# Fitting a nanobody to a bacterial antitoxin

How can one binder satisfy a surface where acidic, basic and greasy side chains lie close together? Covering nonpolar groups is generally favorable, but covering a charge strips away water that the binder must somehow replace. This is the problem posed by the target, the antidote component of a bacterial toxin-antitoxin system.

Target sequence: MTDWQDRISIDPNVCHGRPCIKGTRIWVSLIVDNLAEGISEQELLAAYPQLTIEDIRAALAYAAEMTRERIIPIPAKATGA

Starting nanobody: QVQLVESGGGLVQAGGSLRLSCAASESILFVLSVGWFRQAPGPEREFVATIRILGGRTYYRNSVKGRFTISRDNAKNTVYLQMNNMKPEDTAVYYCAATNTSRYDDPAAYIYWGQGTQVTVSS

Structure prediction before any mutation:
Amino acid sequence: MTDWQDRISIDPNVCHGRPCIKGTRIWVSLIVDNLAEGISEQELLAAYPQLTIEDIRAALAYAAEMTRERIIPIPAKATGA
Amino acid sequence: QVQLVESGGGLVQAGGSLRLSCAASESILFVLSVGWFRQAPGPEREFVATIRILGGRTYYRNSVKGRFTISRDNAKNTVYLQMNNMKPEDTAVYYCAATNTSRYDDPAAYIYWGQGTQVTVSS
């Protein structure tokens, strides 16, 4: 279950050094953003035949780990009030 | 890596229509969204429209809603902006851009940019 490290790469020559699914140019954030928008895992697998369900799970596991490493403050207002 | 090339700009009479194309050098499925910005004389690029590549959800600047339509053809790696009922205030250089963030209306969030195409609306 904790094998997400084997499925994610961070390579400055691939995806501008952003986390992506190993062996692909698919950003972890692309997977997570689409899931958050309501795109189903089956739709993702159809659109990206390079992906497996384990890759999607790994992207979510990586995102969960990032929330444990960093706290992003919730902004009060964009206008700076 | 991704190169974007706009086409379809030109001169059009007020009330007329124009269709812009944005051709990508690689598959657009590798970005979250592609959008259009425009710059009239002045320092800032103004958000016009953005489309989510996978789900197709669209976002528009209020002043163009109902007149402009953004669409994409993922098989051709191309995004389109259909501009109808054009007005002189639509005159600008139009830029195609791509982002991997959900900040669809913030030009600072866009990673890849085209060189722009001039659109001029005469009265």

All structures and binding outcomes here come from computation, not from measurement. Numbering runs sequentially along each chain, without an antibody scheme. Target residues are labelled as such, and all others belong to the nanobody.

In the starting model, the first binding loop, CDR1, pairs E26 with target R25 and rests L29 against target Y48. Its F30 covers target R25 and I26, and its L32 covers target L30 and D33. In CDR2, R52 and R57 form salt bridges with target E37, while L54 lies against target N34, I39 and A47. In CDR3, N100 and I111 meet target W27, and Y112 hydrogen-bonds to target H16.

Each candidate is built from and compared with the baseline, the best design so far.

## CDR1, CDR2 and the surface from target R25 to E37

Q: Going by predicted binding, would I regret ordering F30Q, V31F and R52K?

A: Probably; predicted binding gets worse. K52 keeps the salt bridge to target E37, and position 31 still only grazes target L30. Q30, however, gives up the ring's contact with target R25 and I26, and the nearby E26 salt bridge and L29 packing disappear too. The ring may help seat this stretch of CDR1.

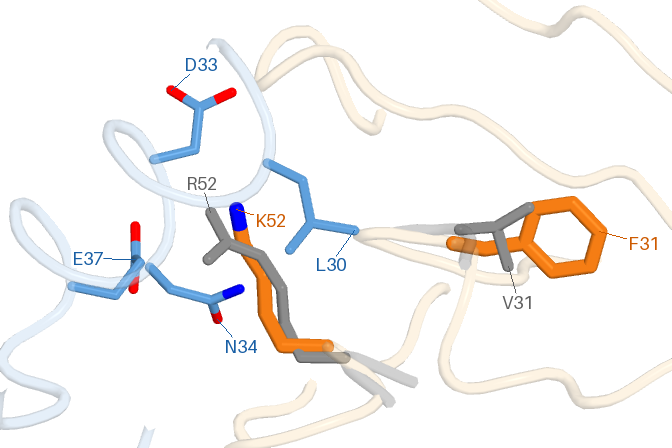
R52K and V31F near target L30, D33, N34 and E37, with old side chains gray, new ones orange and target residues blue. The close-ups each come from a single predicted structure, whose polar contacts are dashed; the description keeps to bonds found in a majority of the models.

Q: Could L29Y, R52N and N100W weaken the modelled interaction?

A: Yes, they are predicted to weaken it. Both new rings keep their predecessors' partners without finding others. The short, neutral N52 loses the salt bridge to target E37, while L54 slips off target I39 and I111 off target W27. The added bulk apparently does not repay these losses.

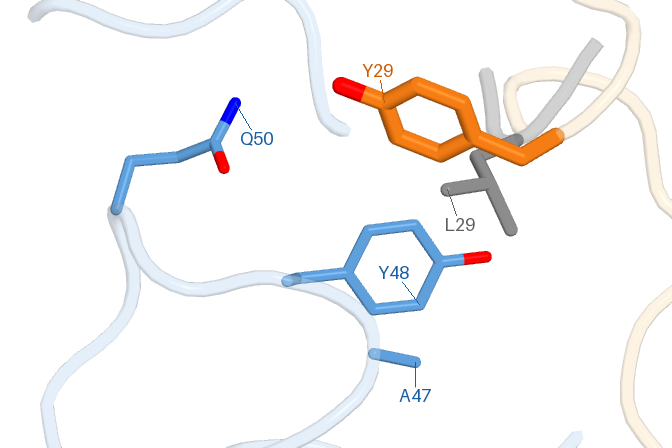
L29Y beside target A47, Y48 and Q50.

Q: True or false: the candidate with R52T, R57E and Y112F is predicted to bind better than the baseline.

A: False, it is expected to underperform. Both salt bridges to target E37 vanish, and F112 lacks the hydroxyl for bonding to target H16. I111 also leaves target W27. Any of these losses could contribute.

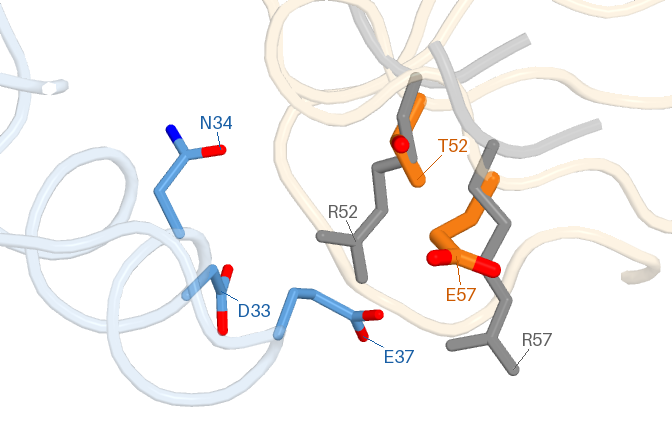
R52T and R57E near target D33, N34 and E37.

Q: Are L29Q, R52I and Y112H mutations I would regret, judging by the prediction?

A: Probably; computed binding falls. Q29 keeps the backbone hydrogen bond to target Y48 but loses the packing. I52 touches target E37 without balancing its charge, and H112 has no stable partner. Y59 gains a hydrogen bond to target E37, but the E26 salt bridge and the I111 contact with target W27 are gone.

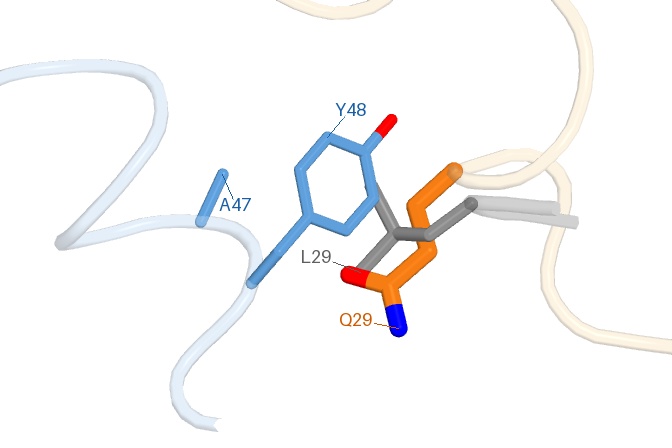
L29Q beside target A47 and Y48.

Q: Might F30Y and V31F weaken predicted binding?

A: Unlikely; they are predicted to strengthen it, and this candidate becomes the baseline. Y30 keeps a ring against target R25 and I26 and adds a hydrogen bond to target Q50. F31, like the valine, only brushes target L30. The contacts suggest the new hydroxyl helps, although neither mutation is tested alone.

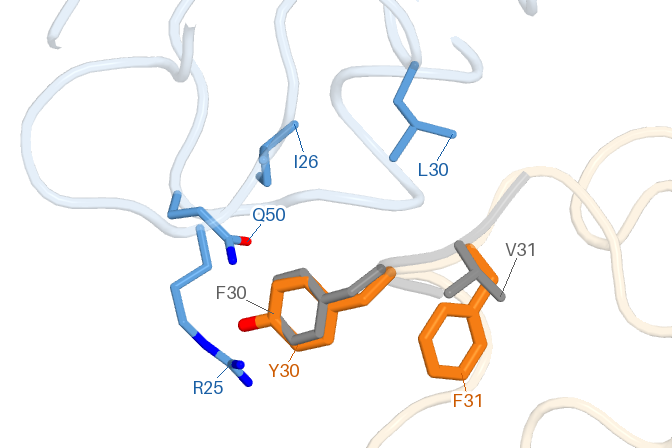
F30Y and V31F with target R25, I26, L30 and Q50.

## The CDR1 edge at target R25 and Y48

Q: True or false: E26Y, L29V and L32Q would beat the baseline in modelled binding.

A: False, the candidate is predicted to fall short. Y26 replaces the salt bridge to target R25 with a hydrogen bond and packing. V29 keeps only the backbone bond to target Y48, and Y30 shifts from target R25 to target Y48. New contacts, including hydrogen bonds from Q32 and R52 to target D33, seem not to compensate.

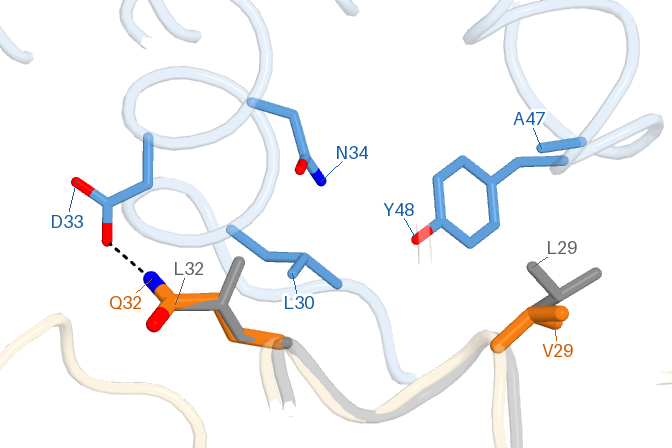
L32Q and L29V with target L30, D33, N34, A47 and Y48.

Q: On computed binding, would I be sorry to order E26R, L29N and F31Y?

A: Very probably; computed binding gets far worse. R26 puts a positive charge beside target R25, turning attraction into likely repulsion. N29 retains the backbone bond to target Y48 but loses leucine's nonpolar contact, and Y31 remains peripheral.

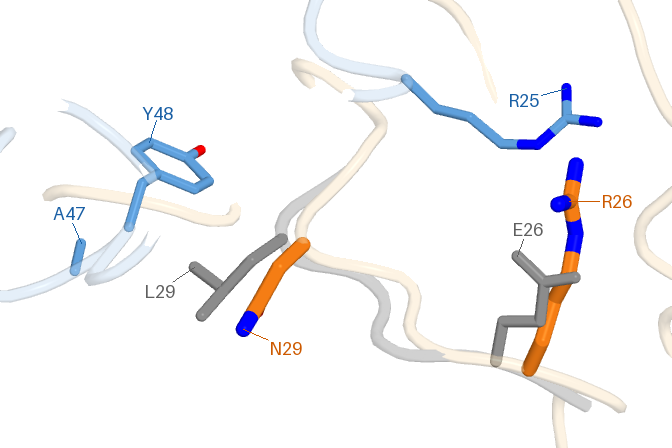
L29N and E26R near target R25, A47 and Y48.

## The target helix from L30 to E37 and its flanks

Q: Could L32F, R103Y and I111W loosen the predicted complex?

A: Unlikely; it is expected to tighten, and all three mutations join the baseline. F32 keeps target L30 and D33 and reaches along the helix to target N34 and E37. W111 adds target R18 to the isoleucine's partners, target H16 and W27. Position 103 makes no lasting contact before or after. The broader coverage by rings plausibly outweighs R57 letting go of target E37, though the credit cannot be divided.

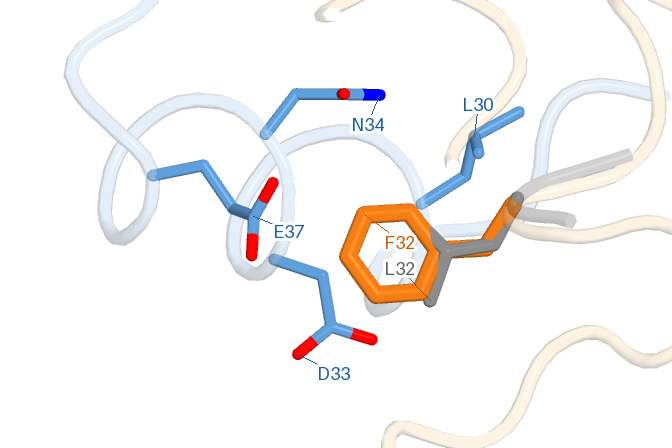
L32F against target L30, D33, N34 and E37.

Q: True or false: the Y30G and F32I candidate is expected to outperform the baseline.

A: False, predicted binding is far worse. Glycine has no side chain to lay against target R25, and the E26 salt bridge goes as well. I32 covers only target L30 and D33. R52 and R57 find new contacts on the helix, but these apparently cannot replace the rings.

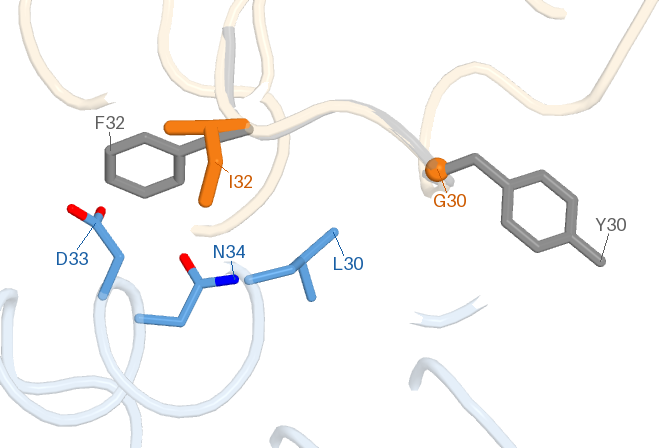
F32I and Y30G near target L30, D33 and N34, with the old binder laid onto the new pose.

Q: Would the prediction make me regret ordering Y30F and L54Y?

A: Very likely; modelled binding drops sharply. The candidate cannot be placed reliably on the target, so no new contacts can be read. Phenylalanine is already tolerated at position 30 in the starting design, which casts suspicion on L54Y. Tyrosine may be too large for leucine's niche among target N34, I39 and A47.

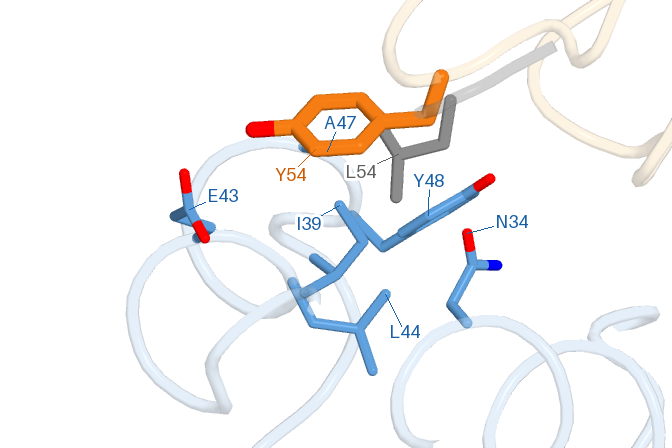
L54Y with target N34, I39, L44, A47 and Y48.

Q: Could F31Y, F32R and Y112T weaken the computed interaction?

A: Yes, the predicted loss is large. R32 forms salt bridges with target D33 and E37 but no longer lies along target N34 and E37 as the ring does. T112 loses both the hydrogen bond and the packing at target H16, while position 31 stays marginal. Salt bridges carry a cost in lost hydration, and here they may return less than the aromatic contacts.

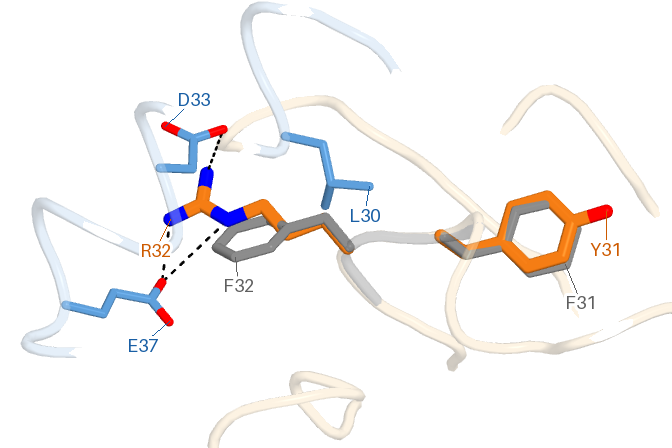
F32R and F31Y near target L30, D33 and E37, with the old binder laid onto the new pose.

Q: True or false: Y30T and F32L would improve on the baseline's predicted binding.

A: False, the candidate is expected to bind less well. T30 leaves target R25 and merely skims target L30, while L32 holds only target D33. Both smaller side chains cover less surface, a likely reason for the decline.

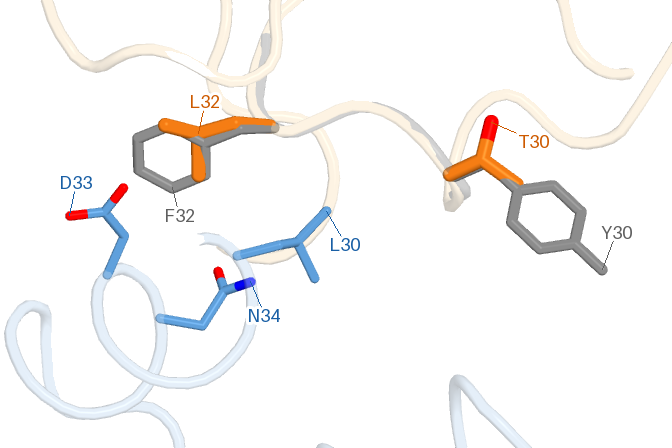
F32L and Y30T near target L30, D33 and N34, with the old binder superposed on the new pose.

Q: Is E26L with F32M an order I would regret, as far as modelled binding goes?

A: Very probably; modelled binding is much worse. M32 reaches the same helix residues as phenylalanine, whereas L26 loses the salt bridge and hardly meets target R25. The missing charge pair is the visible difference, though a flexible methionine may also substitute poorly for a rigid ring.

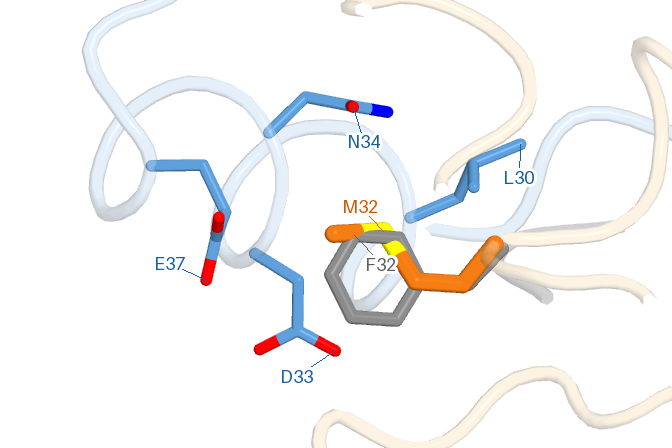
F32M against target L30, D33, N34 and E37.

## CDR1 and CDR2 around target I39, A47 and Y48

Q: Might L29V, Y30W and R52D weaken the predicted interaction?

A: Yes, it is predicted to weaken greatly. V29 keeps its contacts with target Y48, and W30 covers target R25 and I26. The baseline's R52 only brushes target E37, but D52 presses a negative charge against that acid. Repulsion is the most plausible explanation.

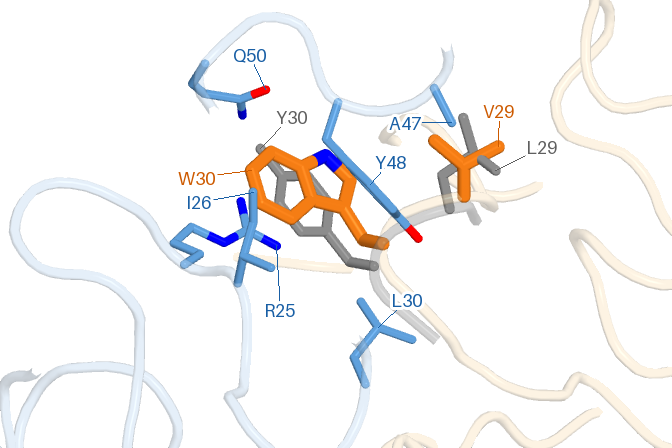
Y30W and L29V with target R25, I26, Y48 and Q50.

Q: True or false: L29R, F31I and G55D would outdo the baseline in computed binding.

A: False, the candidate is predicted to do far worse, and its placement is too uncertain to show why. In the baseline, L29 rests against target Y48, F31 is peripheral, and G55 lies just within reach of target N34 and I39. Charged side chains may fit poorly at positions 29 and 55.

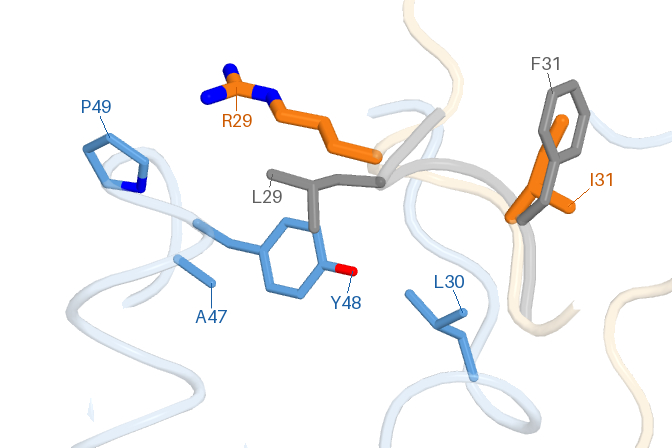
L29R and F31I with target L30, A47, Y48 and P49.

Q: Judged by expected binding, would I regret Y30N, F32Y and L54K?

A: Very likely; expected binding is far poorer, and no dependable arrangement emerges. The old contacts offer only hypotheses: N30 removes the ring from target R25, Y32 needs room for a hydroxyl on the helix, and K54 brings charge toward the nonpolar target I39 and A47.

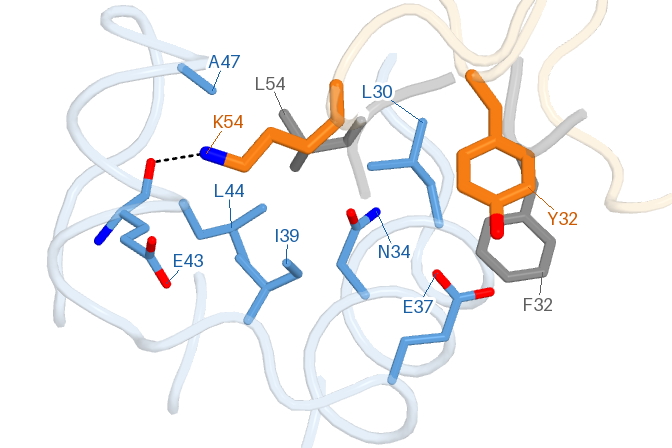
L54K and F32Y with target L30, N34, E37, I39 and A47.

## The loops facing target R25 and D33

Q: Could E26R, Y30T and F32V weaken binding in the model?

A: Yes, predicted binding weakens severely, and the new contacts cannot be trusted. The mutations reverse the charge facing target R25 and remove the rings that cover that arginine and the helix. Related changes accompany earlier losses, so their effects may add up here.

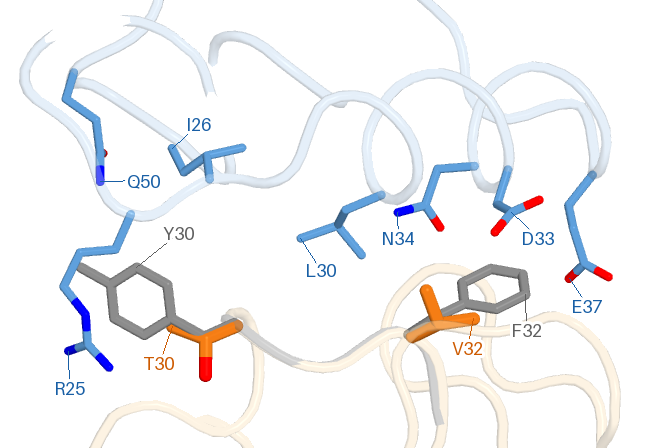
F32V and Y30T with target R25, I26, L30, D33 and E37, the candidate laid onto the earlier design's pose.

Q: True or false: the T101S, S102T and A109E candidate is predicted to outperform the baseline.

A: True, it is expected to bind better, and it becomes the baseline. In CDR3, position 101 loses a faint touch on target D33, position 102 keeps one, and position 109 has no stable partner either way. These contacts do not explain the gain.

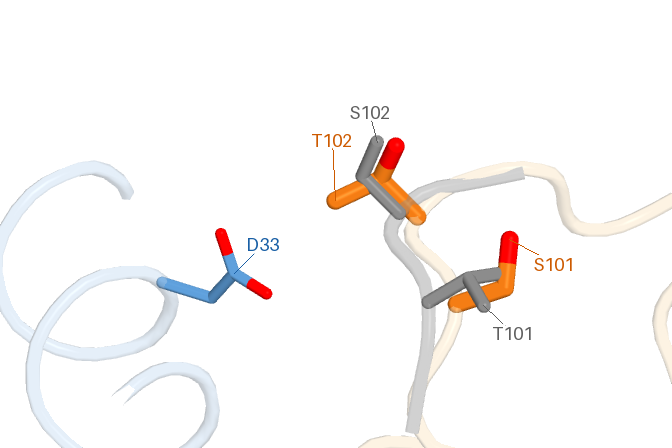
S102T and T101S near target D33.

## The whole interface

That last candidate is the best overall, with far better predicted binding than the start. It carries F30Y, V31F, L32F, T101S, S102T, R103Y, A109E and I111W.

Final sequence: QVQLVESGGGLVQAGGSLRLSCAASESILYFFSVGWFRQAPGPEREFVATIRILGGRTYYRNSVKGRFTISRDNAKNTVYLQMNNMKPEDTAVYYCAATNSTYYDDPAEYWYWGQGTQVTVSS

Its interface is modelled with confidence. R52 and R57 both form salt bridges with target E37, and W111 lies against target H16 and R18. Y30 covers target R25 and I26, but its hydrogen bond to target Q50 does not persist, so that bond deserves limited weight.

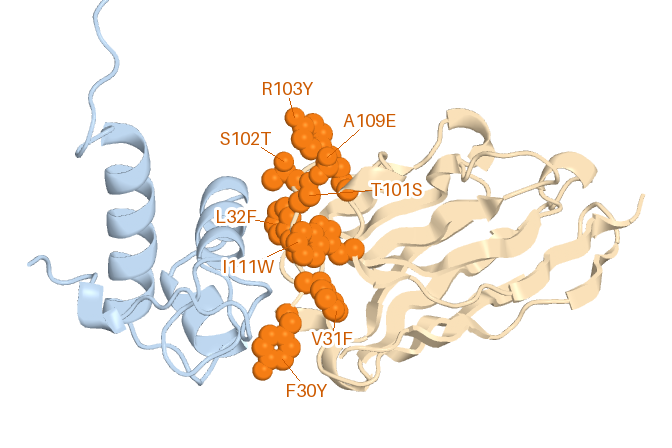
The final complex, with the target pale blue, the nanobody pale orange and side chains that differ from the start as orange spheres.

The predictions favor an aromatic core in CDR1: a ring at position 30 against target R25 and I26, and phenylalanine at 32 along the target helix. Around it they favor leucine at 29 against target Y48, and leucine at 54 beside target I39 and A47. In CDR3 they favor tryptophan at 111 and a hydrogen-bonding tyrosine at 112, both by target H16. The preferred charges are complementary, with an acid at 26 for target R25 and arginines at 52 and 57 for target E37.

Because every candidate combines mutations, each preference is an inference. On that footing, the predictions argue against placing like charges beside target R25 or E37, replacing the rings at 30 and 32 with smaller side chains, introducing bulk or charge around position 54, and giving up the tyrosine at 112.